Mutating a minibinder against a ricin B lectin domain protein

The target was a ricin B lectin domain-containing protein from Agaricales.

Target sequence: MKLSYSSVLAFASIVAGQVMLHPNTAFNKCLEVRGDVRANGTAVQIFDCNGTPAQMWQLSLGPTSVRLANSNFCLDAGRTPLLGTPMKIWQCLENLPAQEWFLTSDDRIALVDRGLCLDLTNGNLTNTNVVQTFTCTDGNLNQVWLSG

Starting binder sequence: MIVELTESEAQILKMLAENPDYGNGPTPSGKAFAAKARAFLDAALNGEEVDEDALKEFMDEGYVRKR

The two are predicted to dock like this:
């Protein structure tokens, strides 16, 4: 048996699960941590896809955290998420409701038990637009995020 | 009541105590919330009794639920 690569590649199946997340309305835009600043409170925005680690996320279908890949920072909705709450990262904490999301089979990223979805603010595709939570609405393409 | 915290509960209380701005910016209510979190954390670590209803109310406030 080769020690080799198959053990390395079996990896952290979770690590190999890194993806970019694109607004449904523009595959050339990516969900990103502003400036790749890995600190509590750094804004999460869209920007032109550029292949940097700031644009790589780890998440799973169904109940999930939304983790900036290879980091201990998670997408976080804060203490009182409301309509229009701007998204940020925060150090990942187990069982913190603000970091408990659900990736739906129709590609929405919902905050568990809140009726709020990750939402492209005003449908605006301009770089640096900070994304928000907003009422989950069937057919709202601003709430659909394609992985790639 | 003697409060026994899970590791994750203790980590959350510590984060809240240390970060009055976690609730979308520093406000007087955020500072008061952080102080309450610190008081519950300290009581638990010292093995002190804590009002169970007060803890429940704080935990509900800290984890915001749909109403």
């Amino acid at each position: 048996m080769k020690l080799s690569y198959s053990s390395v590649l079996a990896f952290a199946s979770i690590v190999a699960g890194q993806v970019m997340l694109h607004p449904n309305t523009a595959f050339n835009k990516c969900l990103e941590v502003r400036g790749d600043v890995r600190a509590n409170g750094t804004a999460v925005q869209i920007f032109d896809c550029n292949g940097t680690p700031a644009q790589m996320w780890q998440l799973s279908l169904g109940p999930t955290s939304v983790r900036l890949a290879n980091s201990n920072f998670c997408l976080d909705a804060g203490r009182t998420p409301l309509l229009g709450t701007p998204m940020k990262i925060w150090q990942c904490l187990e069982n913190l409701p603000a970091q408990e999301w659900f990736l739906t089979s129709d590609d929405r990223i919902a905050l568990v038990d809140r009726g709020l979805c990750l939402d492209l603010t005003n449908g605006n595709l301009t770089n640096t637009n900070v994304v928000q939570t907003f009422t989950c609405t069937d057919g709202n393409l601003n709430q659909v995020w394609l992985s790639g | 009541m003697i409060v026994e915290l899970t590791e994750s509960e203790a980590q959350i209380l510590k984060m809240l105590a240390e970060n009055p701005d976690y609730g979308n910016g520093p406000t007087p209510s955020g500072k008061a919330f952080a102080a309450k979190a610190r008081a519950f954390l300290d009581a638990a670590l010292n093995g002190e009794e804590v009002d169970e209803d007060a803890l429940k109310e704080f935990m509900d406030e800290g984890y915001v639920r749909k109403r």

All structures and binding effects described here were inferred by computation, and none was observed in an experiment.

The first design carried Y22M, and its predicted affinity fell sharply from that of the starting binder, its parent. Y22 sat in a binder loop, where it hydrogen-bonded to the target's D76 and packed against D76, G78, R79, K88 and W90. With methionine there, the binder could not be placed reliably on the target. Methionine has neither a hydroxyl to offer a carboxylate nor a flat ring to lay against neighbouring side chains, and either loss may have mattered. The starting binder remained the parent.

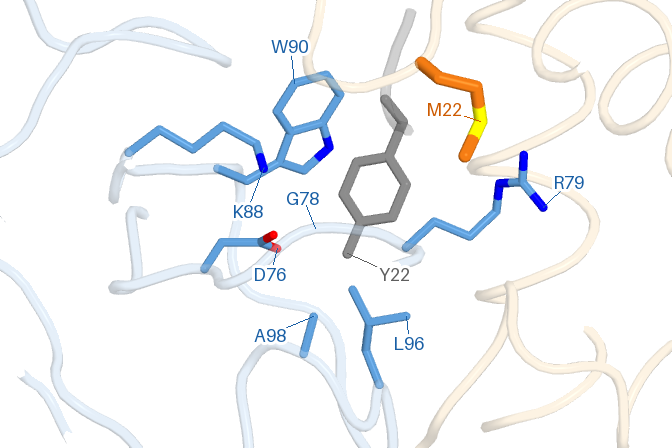
Y22M laid onto the parent's pose near target residues D76, R79, K88 and W90, with the old side chain gray, the new one orange and the target's residues blue. Here and below, any dashes link polar atoms that lie close in one sampled model; a bond that most other predictions lack is treated as absent in the text.

The next design paired N19V with K66Q, which the model suggested would severely hinder recognition of the target. Both were binder loop positions: N19 had packed against the target's W90, while K66 had no stable contact. The variant had no dependable binding mode. Replacing a polar amide with a branched hydrocarbon could have disturbed the loop leading to Y22, but the two mutations could not be judged separately. Neither was kept.

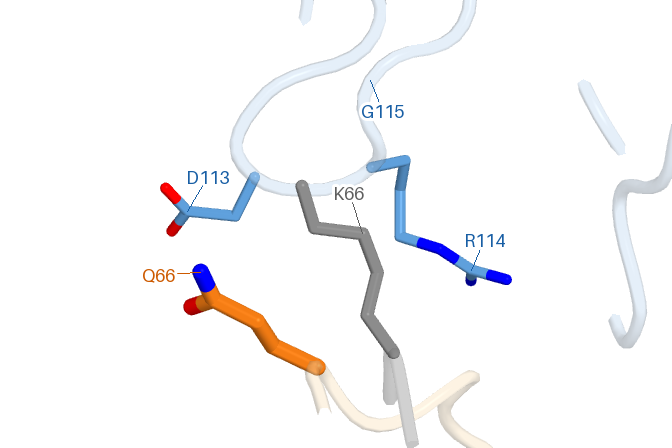
K66Q laid onto the parent's pose, with target residues D113, R114 and G115.

With N19W alone, predicted binding appeared greatly diminished. Asparagine had rested against the target's W90, and a second tryptophan might in principle have stacked there, but the model found no convincing complex. The position may depend on asparagine's particular size and hydrogen bonding to shape the loop. The parent was unchanged.

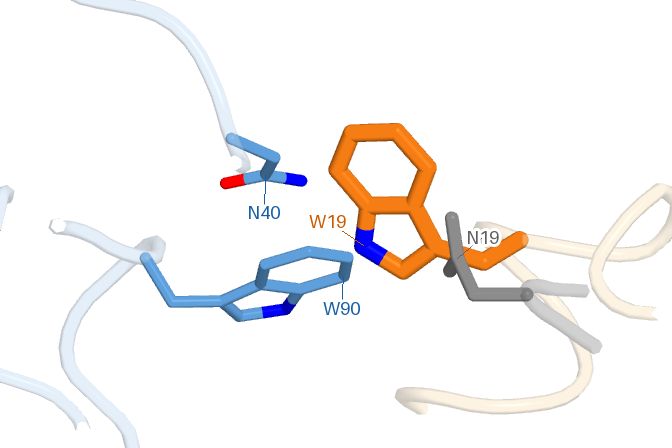
N19W laid onto the parent's pose, beside target residues N40 and W90.

Together, M15F and F33W weakened predicted binding by a wide margin. M15, in the binder's first helix, had lain against a hydrophobic patch formed by the target's W90, L93 and L96. F33, in the second helix, had packed against the target's R79. Both mutations added bulk, and the variant's placement became uncertain. A flexible methionine can adapt to an uneven surface more readily than a rigid ring, so crowding was plausible, though either site could have been responsible. Both were discarded.

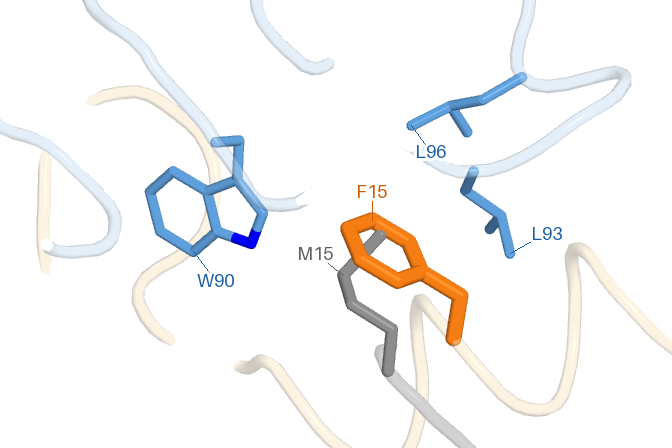
M15F with target residues W90, L93 and L96.

The combination of P28E and D60E likely beat the parent on binding, according to the prediction. These positions, in the binder's second and third helices, made no lasting contact with the target before or after. Elsewhere, the backbone of the binder's Y22 gained a hydrogen bond to the target's K88, and the binder's Y63 gained packing against A98. Glutamate generally suits a helix better than proline or aspartate, so the benefit may have come indirectly through the binder's own structure. Neither mutation could be credited alone, and the pair became part of the new parent.

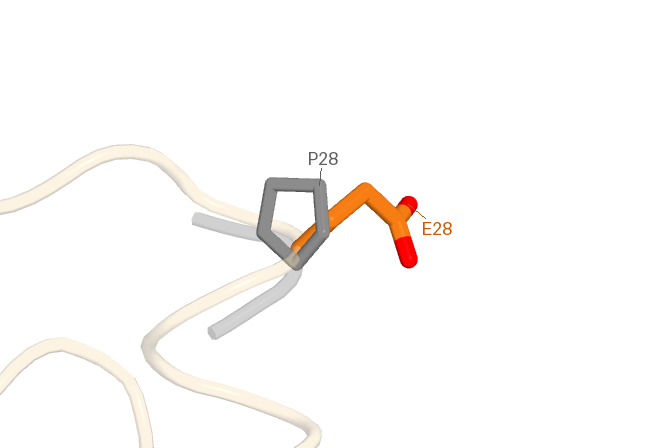
P28E, with no target residue close enough to be drawn.

In silico, the affinity of a design with Y22H and V64Q declined steeply relative to this parent. Y22 had been bonded to the target's D76 and K88 and packed among G78, R79 and W90, whereas V64, in the binder's C-terminal loop, had only grazed N95 and P97. No trustworthy pose emerged. Histidine keeps an aromatic ring but is shorter than tyrosine and might not reach D76. That reading agreed with Y22M, although V64Q could have contributed. The design was set aside.

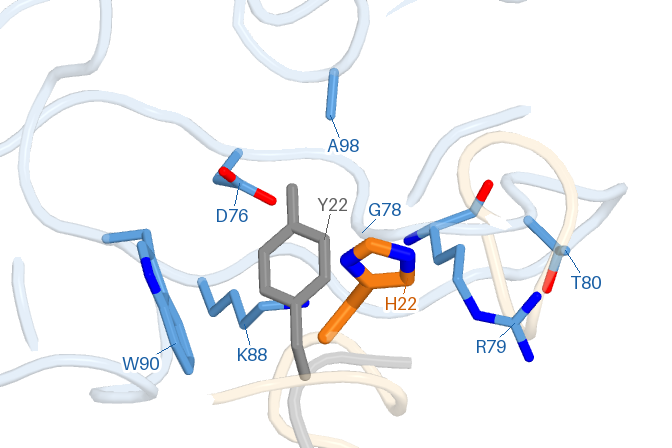
Y22H laid onto the parent's pose, among target residues D76, G78, R79, K88 and W90.

Following D21H and Y22F, computed affinity dropped far below the parent's. The binder's loop residue D21 had only brushed the target's W90, while Y22 had made its usual contacts around D76. Again the complex could not be modelled with confidence. Phenylalanine preserves the ring and removes only the hydroxyl, which pointed to the bond with D76 as important. However, D21H also removed a negative charge next door, so this was not a clean test. Neither mutation was retained.

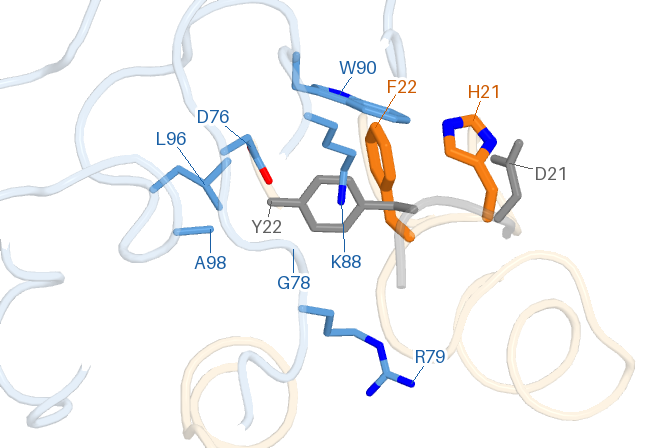
Y22F and D21H laid onto the parent's pose, near target residues D76, R79, K88 and W90.

The model suggested that N19F strongly hindered recognition of the target. Phenylalanine packed against the target's W90 just as asparagine had, but the backbone hydrogen bond from the binder's Y22 to the target's K88 disappeared. Touching W90 was apparently not enough. As with valine and tryptophan, the replacement may have failed to support the loop that presents Y22. N19 stayed.

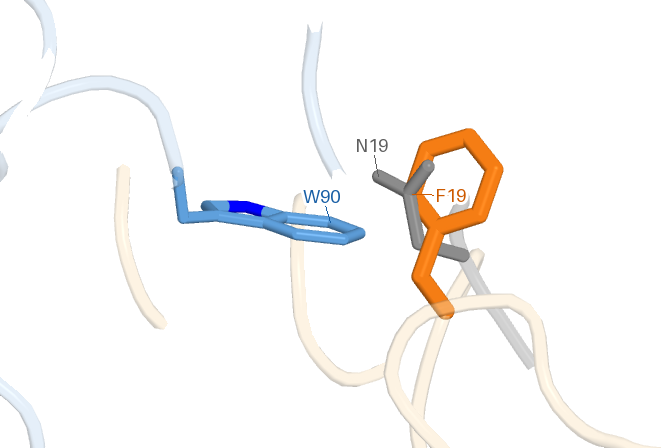
N19F beside the target's W90.

In the presence of R65F, modelled binding appeared enhanced. In the binder's C-terminal loop, arginine had made only glancing contact with the target's P97, and phenylalanine lightly touched both N95 and P97. The binder's S29 also gained a hydrogen bond to the target's R79. An uncharged ring may suit the edge of a proline better than arginine does, but such faint contacts did not fully explain the gain. R65F was carried forward.

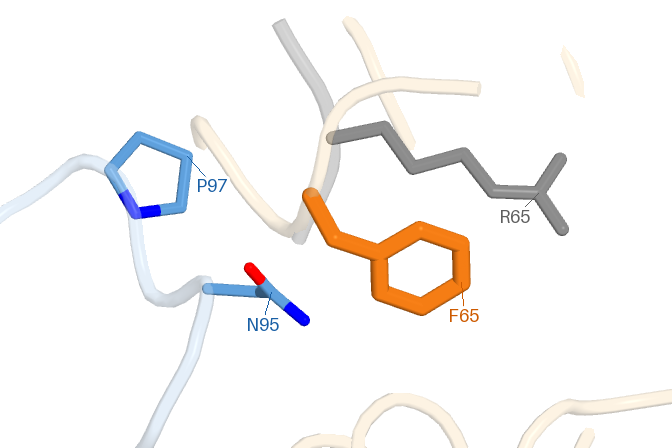
R65F with target residues N95 and P97.

E49P had essentially no effect on predicted binding. This binder loop position had no persistent contact with the target as either glutamate or proline. Removing a charge and restricting the backbone seemed to be tolerated there, but brought no clear advantage, so the parent kept E49.

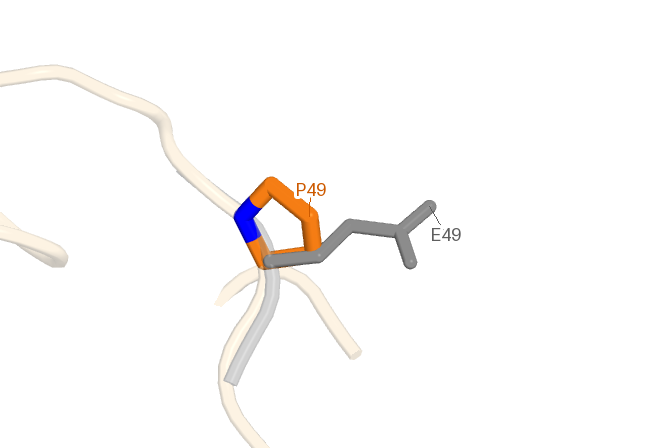
E49P, with no target residue near enough to appear.

Against the parent, E61M was a likely winner on predicted binding. In the binder's third helix, glutamate had only skimmed the target's R79 and T80, whereas methionine packed against R79. An acid might seem the natural partner for arginine, but arginine also has a hydrocarbon stem and a flat face that a flexible nonpolar chain can cover, which may explain the gain. The binder's Y63 picked up packing on the target's L96 and lost it on R114. The bond between the binder's S29 and R79 vanished too, so it was evidently dispensable. E61M joined the parent.

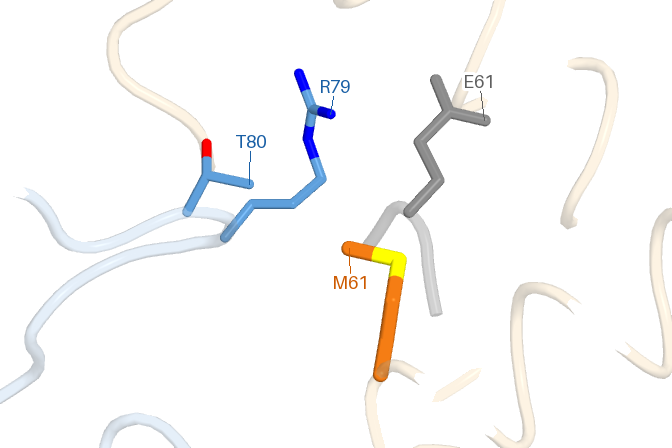
E61M with target residues R79 and T80, the old binder laid onto the new pose.

In silico, the G62L variant's affinity fell well below the parent's. Glycine, in the loop just after the binder's third helix, had been in marginal contact with the target's N95 and P97. Leucine packed against P97 and made a backbone hydrogen bond to R114, but the binder shifted on the target and its Y63 lost contact with L96. Glycine permits backbone turns that other residues resist, so the new contacts may have come at the expense of the overall fit. G62 was retained.

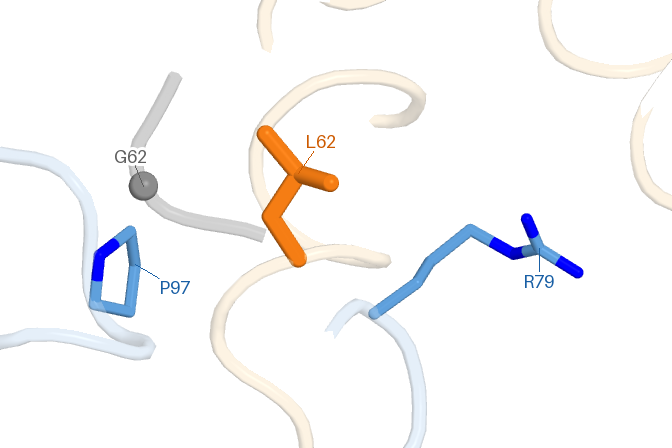
G62L with target residues R79 and P97, the old binder laid onto the new pose.

Predicted affinity decreased following Y63A. In the parent, this binder loop tyrosine had packed against the target's L96 and P97. Alanine instead touched P81 and formed backbone-to-backbone hydrogen bonds with R79 and A98, while the binder's M15 lost its packing on L96. The new bonds apparently did not make up for uncovering a hydrophobic surface, and the mutation was dropped.

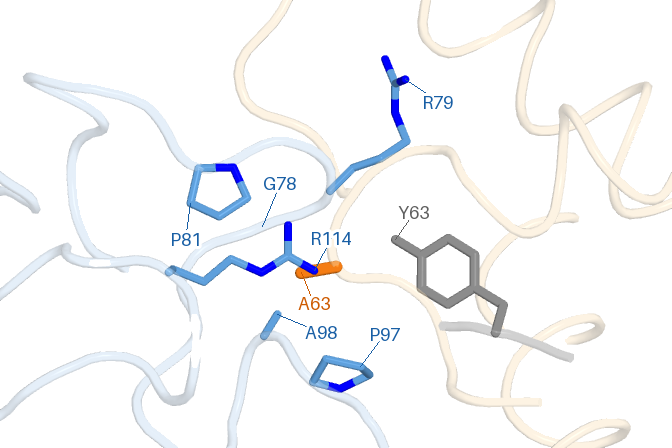
Y63A with target residues including R79, P81, P97 and A98, the old binder laid onto the new pose.

The model suggested that M61Y greatly impaired recognition of the target. Methionine in the binder's third helix had packed against the target's R79, but tyrosine lost that contact and only grazed T80. Aromatic rings often pair well with arginine, yet this one may have been too bulky or rigid to do so from this position. Like glutamate, it left R79 without the packing that methionine supplied, and M61 stayed.

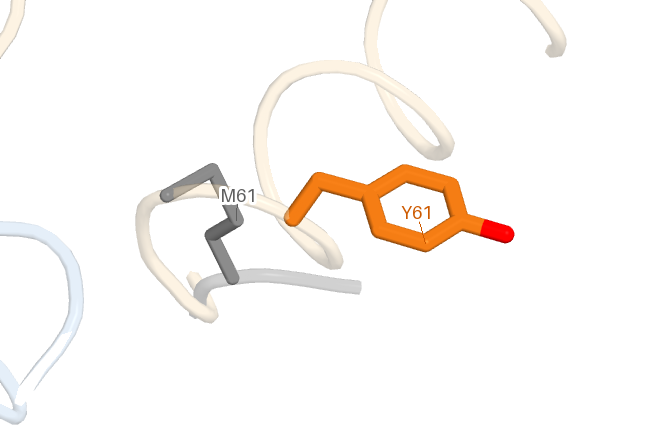
M61Y, with the old binder laid onto the new pose and no target residue close enough to be drawn.

With S8K and N19V together, computed binding appeared much reduced. S8, in the binder's first helix, had hydrogen-bonded to the target's N95, and N19 had packed on W90. The variant could not be positioned with any certainty. A long lysine may be unable to reproduce serine's short-range bond, but N19V had already appeared in another much weaker design, so the effect of S8K itself remained unknown. Both were rejected.

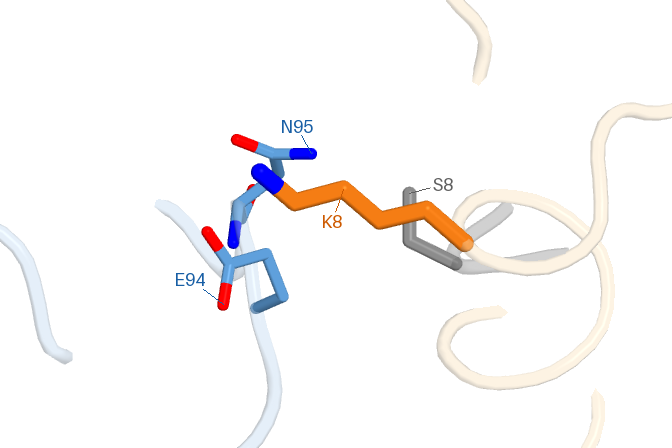
S8K laid onto the parent's pose, next to target residues E94 and N95.

N19D markedly weakened predicted binding. Aspartate, nearly identical to asparagine in shape, still packed against the target's W90, but the backbone bond from the binder's Y22 to the target's K88 was lost, as it had been with N19F. Size alone therefore could not explain the preference at this position. Asparagine's neutral amide, which both donates and accepts hydrogen bonds, may have been needed to organize the loop. The parent was kept.

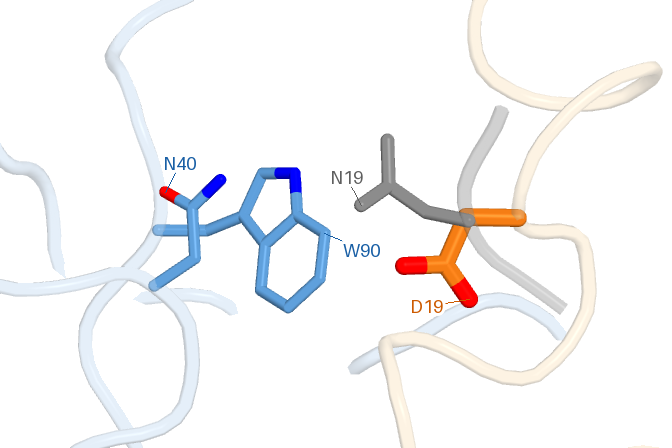
N19D beside target residues N40 and W90.

The best design overall carried P28E, D60E, E61M and R65F. It had a confidently modelled interface and was predicted to bind far better than the starting binder.

Final binder sequence: MIVELTESEAQILKMLAENPDYGNGPTESGKAFAAKARAFLDAALNGEEVDEDALKEFMEMGYVFKR

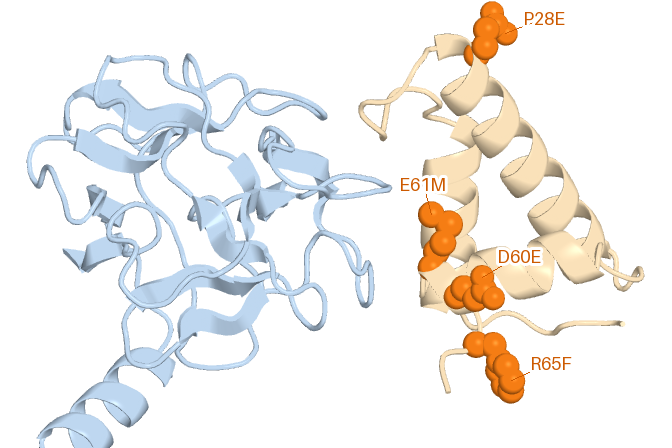
The whole final complex, with the target pale blue, the binder pale orange and the side chains that differ from the start as orange spheres.

For this target, the predictions favored tyrosine at binder position 22, bonded to D76 and K88 and packed among G78, R79 and W90, with asparagine at position 19 beside W90. They favored nonpolar cover for the target's W90, L93, L96 and P97, supplied by the binder's I12, M15 and Y63. The target's R79 was best served by a flexible methionine at position 61, alongside F33. Polar contacts completed the final model, with the binder's S8 hydrogen-bonded to N95 and its K66 forming a salt bridge with E100, although neither was tested alone.

The predictions also favored phenylalanine at position 65 and the pair of glutamates at 28 and 60, so the gains came from the rim of the interface and beyond it. They argued against replacing N19 or Y22, enlarging M15 and F33 together, putting tyrosine at 61 or leucine at 62, and trimming Y63 to alanine. New contacts did not pay off when they came with the loss of packing on the target's L96.